Designing a minibinder against an extradiol ring-cleavage dioxygenase

The binder covers a surface of helices and adjoining loops, where nonpolar side chains and glycines lie among charged and polar residues. This surface belongs to subunit B of a class III extradiol ring-cleavage dioxygenase from leotiomyceta.

Target sequence: MAPSVLGFGISHASPIVPKDNVEGVQKALEFMEKDMNASPYDWEMFYVEPNMDFEPLIKKLREREWDVAMVGMGLRIAPPLTVFFEKLVNTLHKELPNARIAFNTSIESTQEAVKRTLELEL

The starting minibinder has 70 residues and meets the target through its fourth strand, two helices, a loop and its C-terminal tail.

Starting sequence: MKLYIEDGGELYIVEVLEDEVVLEFPDGEKHSVKLGEVSEKLKEKFKELVENNPREFFESVLDAVYWINV

In silico complex, binder last:
């Protein structure tokens, strides 16, 4: 069975995305979706918002066994998102104790990030 | 072309290439904004700002790095 990967990121439609960057975020998400759907992984994206209700996320995490949680770079480096990122990571830790957590370093490195974390000797 | 920008007592480097703009953070990490993947409006803004307002150019590139690399 292909490893299951749940990715997390901000949608281009989110009000937190600056107007100048909406189209760029949209293109990045389209590239990543196409790239990951062509990968060996069973890829799915869950879009998040800093002030969202976490119950839909928790339900999603419990619907299947996820092998990898891929946390998008924007969630990790954008300063307004630090507290949200902290809550997300702690939620993943609680709900998916056996999943790998992957961090991409660009839109183009998402497959590499998943592969790298699955190859970690733990 | 390279721009050297001080912000908060730290040095950033913005390198403008034909197809991308590369931002180097003070710790040496580099992140790229590919010009083919941003809006035409943002590309025009970059072109105008790099000549006329290097500080605002840096801030616009920094924003793009934060948001476009998902």
């Amino acid at each position: 069975m292909a490893p299951s990967v749940l990715g997390f990121g901000i949608s281009h439609a989110s009000p937190i995305v600056p107007k100048d960057n909406v189209e760029g975020v949209q293109k990045a998400l389209e590239f990543m979706e196409k790239d990951m759907n062509a990968s060996p992984y069973d890829w799915e994206m869950f879009y998040v918002e800093p002030n969202m209700d976490f119950e839909p996320l928790i339900k999603k995490l419990r619907e299947r066994e996820w092998d990898v949680a891929m946390v998008g770079m924007g969630l990790r480096i954008a300063p307004p998102l630090t507290v949200f990122f902290e809550k997300l990571v702690n939620t993943l830790h609680k709900e998916l104790p056996n999943a790998r957590i992957a961090f991409n370093t660009s839109i183009e490195s998402t497959q590499e990030a998943v592969k790298r974390t699955l190859e970690l000797e733990l | 072309m390279k721009l050297y920008i001080e912000d908060g007592g730290e040095l950033y480097i913005v390198e403008v290439l034909e197809d991308e703009v590369v931002l180097e953070f003070p710790d040496g990490e580099k992140h790229s904004v590919k010009l083919g993947e941003v809006s035409e409006k943002l590309k025009e803004k970059f072109k105008e700002l790099v000549e006329n307002n290097p500080r605002e150019f840096f801030e616009s590139v920094l924003d793009a790095v934060y948001w476009i690399n998902v």

All structures and effects on binding described here are computed rather than measured. Each step makes one or more changes to the template, meaning the best design so far, and the variant is compared with that template.

1. The changes L42N and K45R both fall in the binder's first helix. L42 only grazes target D20 and N21, while K45 forms a salt bridge with that same D20. According to the prediction, the pair makes the binder worse at holding the target. The variant cannot be placed reliably, so its contacts are unknown. Arginine keeps the positive charge, whereas asparagine suits a helix less well than leucine and may be the liability, though neither change is tested alone.

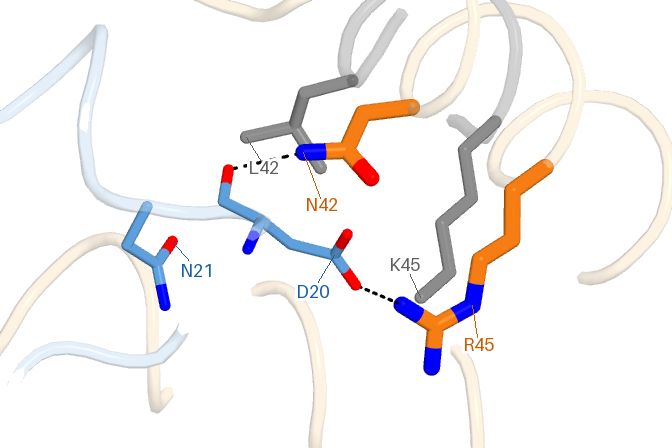
L42N and K45R beside target D20 and N21, with old side chains in gray, new ones in orange and target residues in blue. The close-ups each come from a single predicted structure, whose polar contacts are dashed; the description keeps to bonds found in a majority of the models.

2. E37S removes a negative charge from a binder loop near the like-charged target E108. W67L replaces a second-helix tryptophan that rests against target I16, V17, P18, N21 and L81. With both changes, binding is expected to decrease relative to the template. No dependable arrangement of the complex emerges. Losing a broad ring from a mostly nonpolar patch plausibly costs more than any relief of repulsion returns.

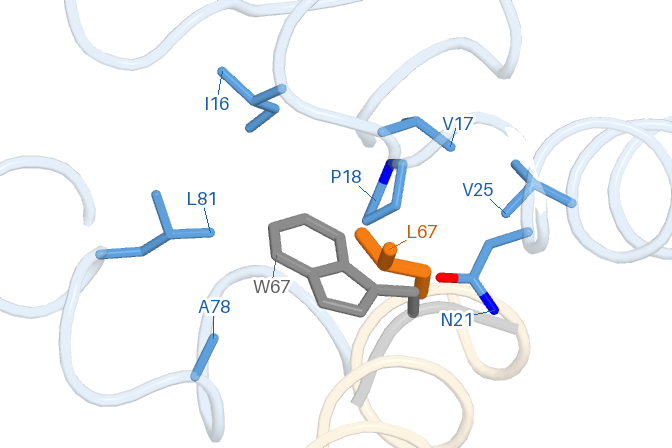
W67L among target residues including I16, V17, P18 and L81.

3. H31Y alters a fourth-strand residue lying against target M73, and I68W alters a second-helix residue lying over target G24. Once these changes are made, the binder is predicted to grip about as tightly as the template, which is retained. Y31 still meets target M73, and W68 covers target G24 and N21, hydrogen bonding to the latter. Binder S39, however, loses contact with target E23, so gains and losses may cancel.

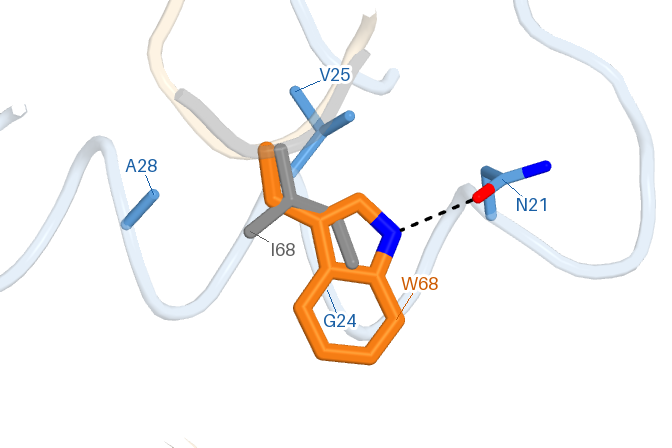
I68W with target N21, G24, V25 and A28.

4. W67L now comes with I68N, changing the neighbors that cover the target's I16 to P18 loop and G24. In the model, this combination seems to hurt binding. It yields no trustworthy placement, but a reasonable inference is that the end of the second helix loses too much nonpolar surface.

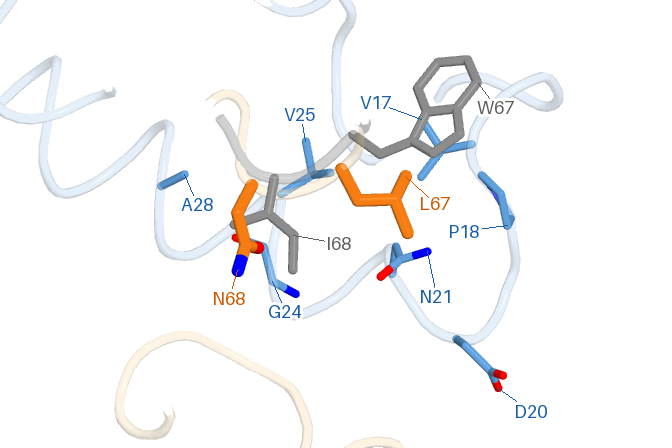
W67L and I68N laid onto the earlier design's pose, near target V17, P18, N21 and G24.

5. S39K changes a loop serine that touches target E23, and W67M changes the tryptophan on the target's I16 to P18 loop. Engineered into the template, they loosen predicted binding. The position of the binder is uncertain, so there is no evidence that the lysine pairs with target E23. Methionine is nonpolar but flexible, and may be a poor substitute for a flat ring.

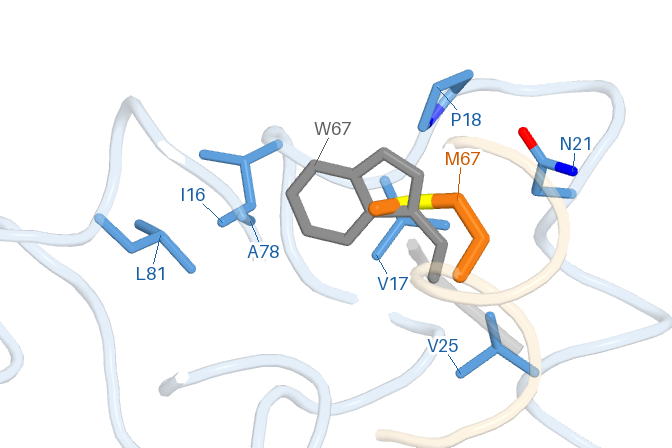
W67M with target I16, V17, P18, N21 and nearby residues.

6. Y66F removes only a hydroxyl from a second-helix tyrosine that lies against target I77, A78 and P79. Following this change, the binder is expected to bind less tightly, and it has no well-defined position on the target. The hydroxyl appears to matter, although the tyrosine's contacts do not explain why.

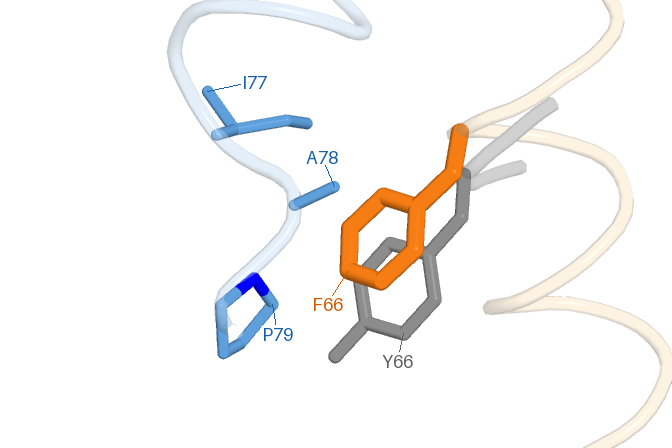
Y66F beside target I77, A78 and P79.

7. D63E lengthens an acidic side chain in the second helix, where the aspartate scarcely reaches target N21. The prediction is that this makes the binder better at holding the target, and the variant becomes the template. E63 hydrogen bonds to target N21 and lies against target P18. The added reach seems to outweigh both a closer approach to the negative target D20 and the loss of contact between binder W67 and target L81.

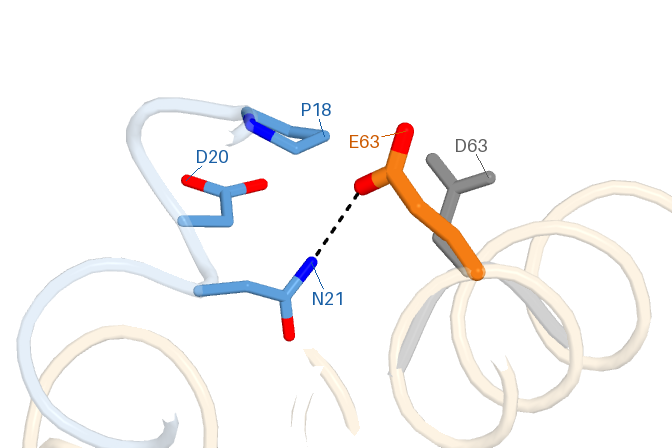
D63E with target P18, D20 and N21.

8. G36K puts a long, positive side chain on a loop residue that only brushes target K27. Binding of this variant is expected to stay level with the template, and the change is not kept. The lysine makes the same marginal contact, which suggests that its side chain adds little to the interface.

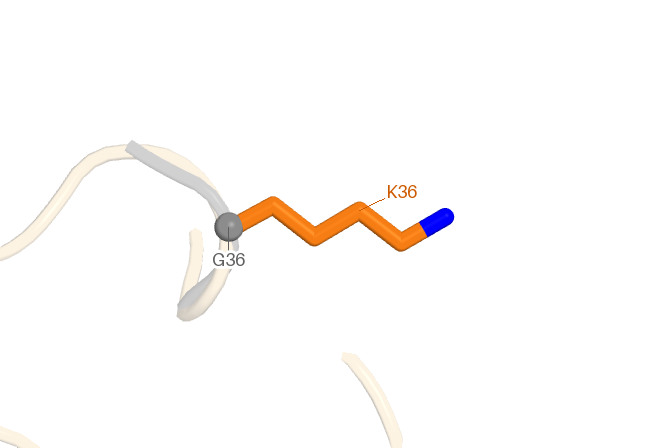
G36K, with no target residue close enough to be drawn.

9. K34P replaces the fourth-strand lysine that forms a salt bridge with target E108, and V38L enlarges a loop residue in faint contact with target K27. With both in place, the binder is predicted to grip far more loosely than the template. No reliable complex is available to inspect. Either change, or their combination, might disturb this stretch of the binder, and the step cannot distinguish these possibilities.

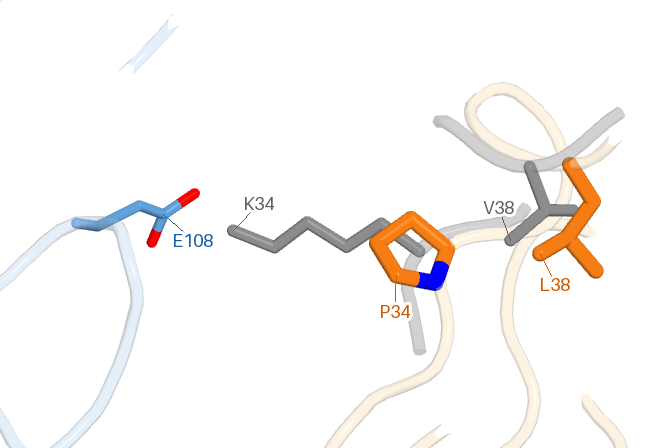
K34P and V38L with target E108.

10. I68E puts an acid in place of the isoleucine over target G24. In the model, it seems to hurt binding severely, leaving no credible docking arrangement. Glycine has no side chain, so a residue covering it comes close to the target's helix backbone. A carboxylate there would probably shed water without finding a compensating charge.

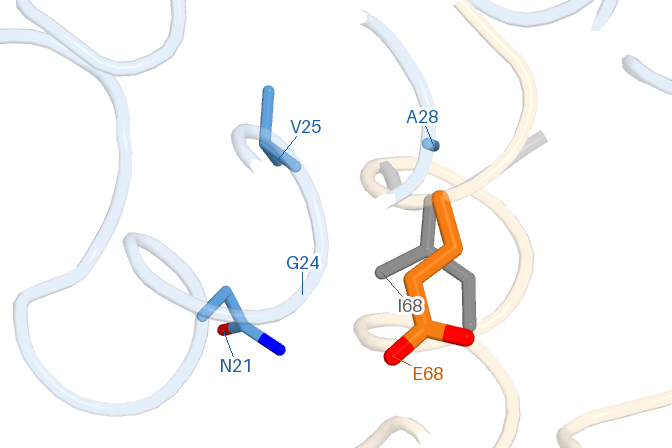
I68E with target N21, G24, V25 and A28.

11. W67H changes the tryptophan that, in the present template, touches target I10, I16, V17, P18 and N21. This single change greatly loosens computed binding, and the binder can no longer be positioned with confidence. Histidine is aromatic but smaller and more polar, so a ring alone is apparently insufficient for this largely hydrophobic patch.

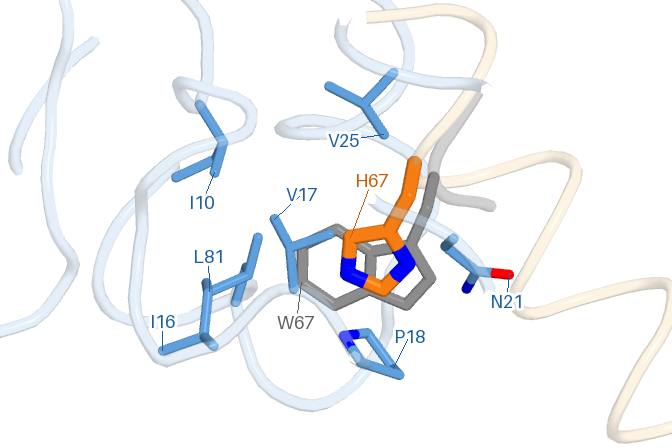
W67H among target residues including I10, I16, V17, P18 and N21.

12. E37F replaces the loop glutamate near target E108, and W67F replaces the tryptophan on the target's I16 to P18 loop. Following these changes, the binder is predicted to bind far more tightly, and both enter the template. F37 lies against target K27, A28, F31 and I107, while F67 keeps hold of target I16, V17 and P18. Exchanging repulsion for new nonpolar packing is a likely source of the gain, although the contributions of the two changes are not separated.

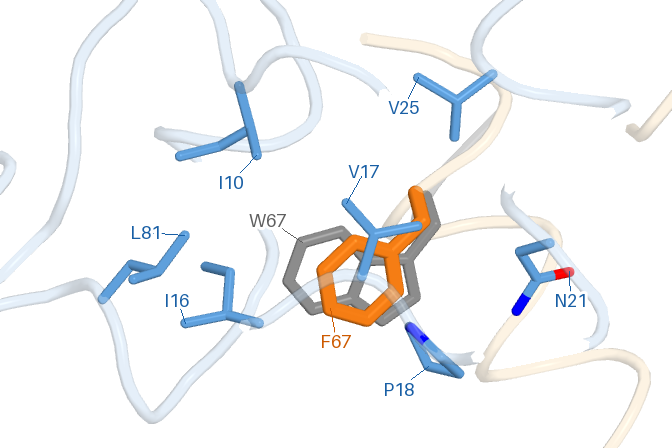
W67F with target I16, V17, P18 and surrounding residues.

13. H31F, K34A and F67I change, respectively, the contact with target M73, the salt bridge to target E108 and the ring on the target's I16 to P18 loop. According to the prediction, they make the binder far worse at holding the target. F31 touches target M73 and I77, A34 hardly reaches target E108, and I67 shifts to target V17, N21 and V25. Leaving target I16 and P18 may be costly, in keeping with the other variants that lack a ring at binder position 67, but the accompanying changes could contribute.

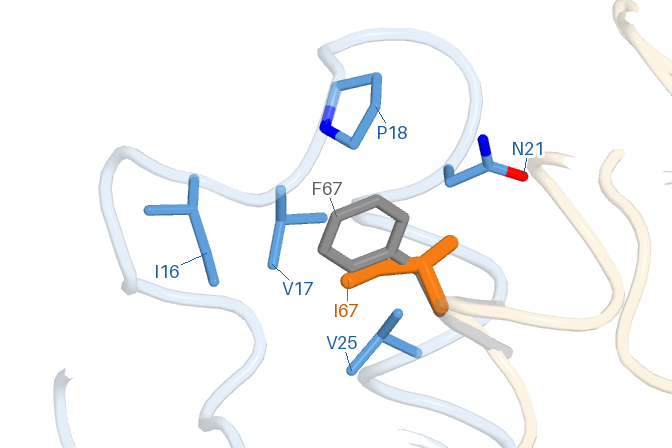
F67I with target I16, V17, P18, N21 and V25.

14. H31Y is combined with F37N and E63I. In the template, H31 meets target M73, F37 covers target K27, A28, F31 and I107, and E63 hydrogen bonds to target N21. Binding is expected to decrease sharply, and the new contacts cannot be assigned. Since H31Y was part of a neutral variant in step 3, the likelier causes are the loss of the nonpolar ring at 37 and of the hydrogen bond acceptor at 63.

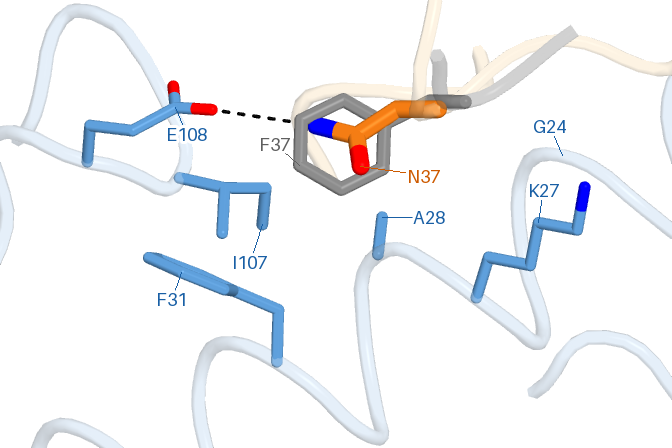
F37N with target residues including K27, A28, F31 and I107.

15. Y66R replaces the tyrosine on target I77, A78 and P79. V70I enlarges the binder's last residue, which touches target L29 and I107 and makes backbone hydrogen bonds with target M73 and G74. Once these changes are made, the modelled grip is looser than the template's. R66 hydrogen bonds to the backbone of target I77 but leaves target A78, and I70 reaches target M32 but loses the bond to target M73. The new contacts apparently fail to repay those given up.

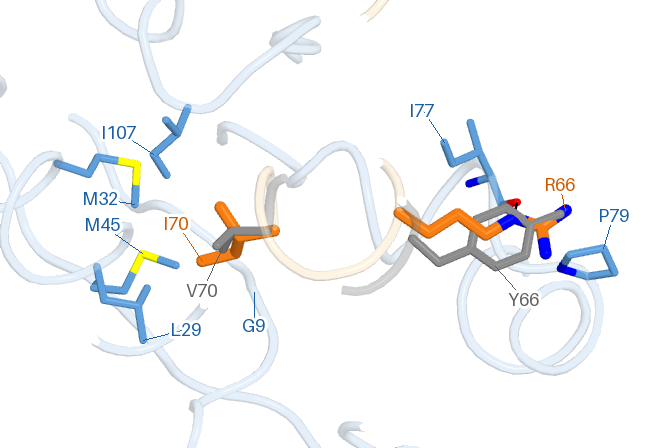
V70I and Y66R with target residues including L29, M32, I77, P79 and I107.

16. V50R changes a first-helix valine that has no persistent contact with the target. In the model it seems neutral for binding, and the template stays as it is. The arginine also finds no lasting partner, presumably because this position lies outside the interface.

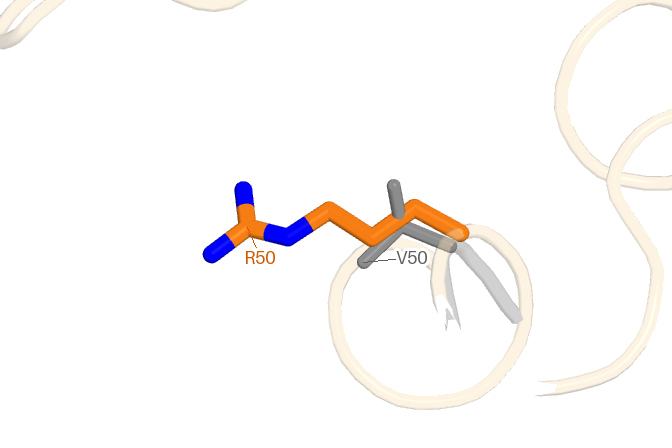
V50R, with no target residue near enough to appear.

17. V70Y places a large aromatic side chain at the terminus, where valine sits against target L29 and I107. Introduced into the template, it greatly loosens predicted binding. Y70 keeps those contacts and extends to target G9, I10, M32 and M45, but loses its backbone hydrogen bond to target G74. Accommodating the ring may strain the tail, so touching more of the target need not mean a better fit.

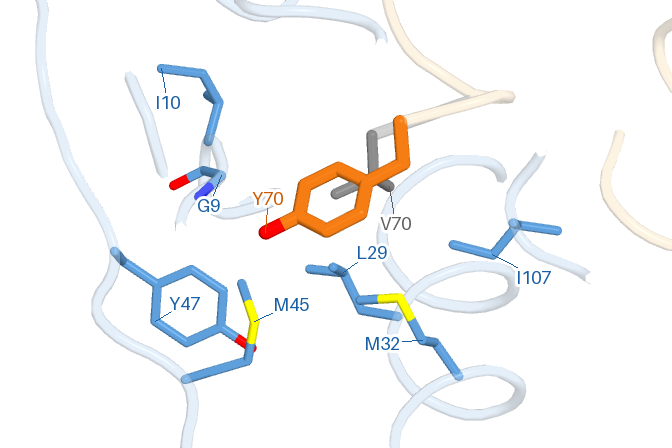
V70Y among target residues including G9, I10, L29, M32, M45 and I107.

18. L3F in the first strand and L62K in the second helix change residues with no stable target contact, while K34P removes the salt bridge to target E108. Following these changes, the binder is expected to bind more tightly, and all three are kept. F3 and K62 remain off the interface, and P34 rests on target I107. The backbone of binder V38 now hydrogen bonds to target K27. Binder N69 takes over the bond to target G74 from V70, which leaves target I107 for target A28. Unlike in step 9, proline here accompanies F37 and an unchanged V38, a setting that may suit it, though the other two changes could also help indirectly.

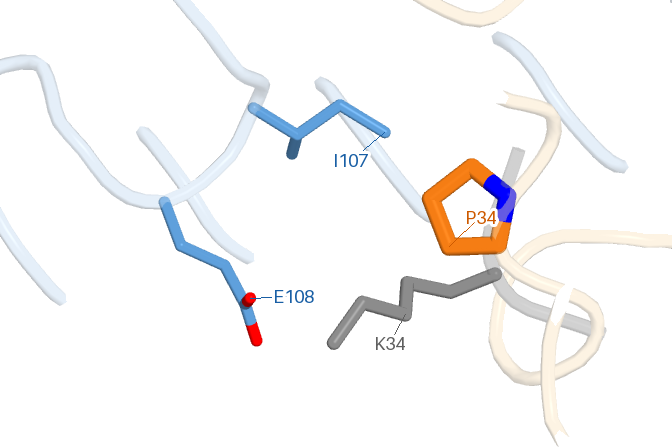
K34P beside target I107 and E108.

The best design is the product of step 18. It carries L3F, K34P, E37F, L62K, D63E and W67F, has a confidently modelled interface, and is predicted to bind far better than the starting design.

Final sequence: MKFYIEDGGELYIVEVLEDEVVLEFPDGEKHSVPLGFVSEKLKEKFKELVENNPREFFESVKEAVYFINV

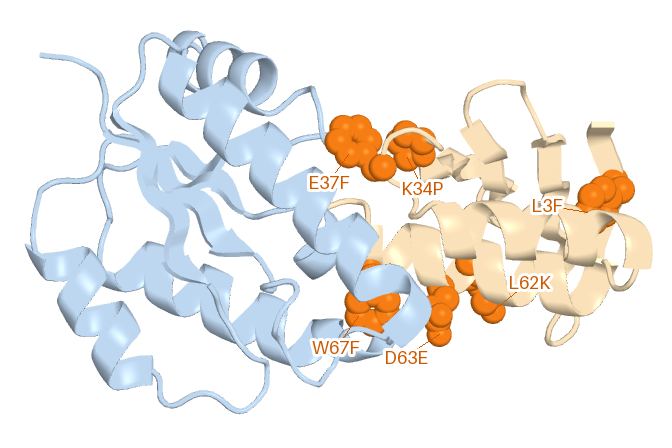
The whole final complex, with the target in pale blue, the binder in pale orange and side chains that differ from the start as orange spheres.

Against this target, the predictions favor a largely nonpolar interface carried by the binder's second helix, its tail and the loop around position 37. Position 67 is best served by a hydrophobic aromatic ring, phenylalanine or tryptophan, on target I16, V17 and P18. Position 66 favors tyrosine over target I77 to P79, and position 68 a nonpolar side chain over target G24. The best designs place phenylalanine at 37 against target K27, A28, F31 and I107, and keep a compact valine at 70, with the tail's backbone hydrogen bonded to target G74. Among polar residues, glutamate is preferred to aspartate at 63, where it reaches target N21, and binder K45 retains its salt bridge to target D20. The bridge to target E108 is dispensable in the final setting, where binder P34 meets target I107.

The predictions disfavor histidine at binder position 67, an acid at 68, removal of the hydroxyl at 66 and a bulky ring at 70. Aliphatic residues at 67 also fare poorly every time they appear, although always in the company of other changes.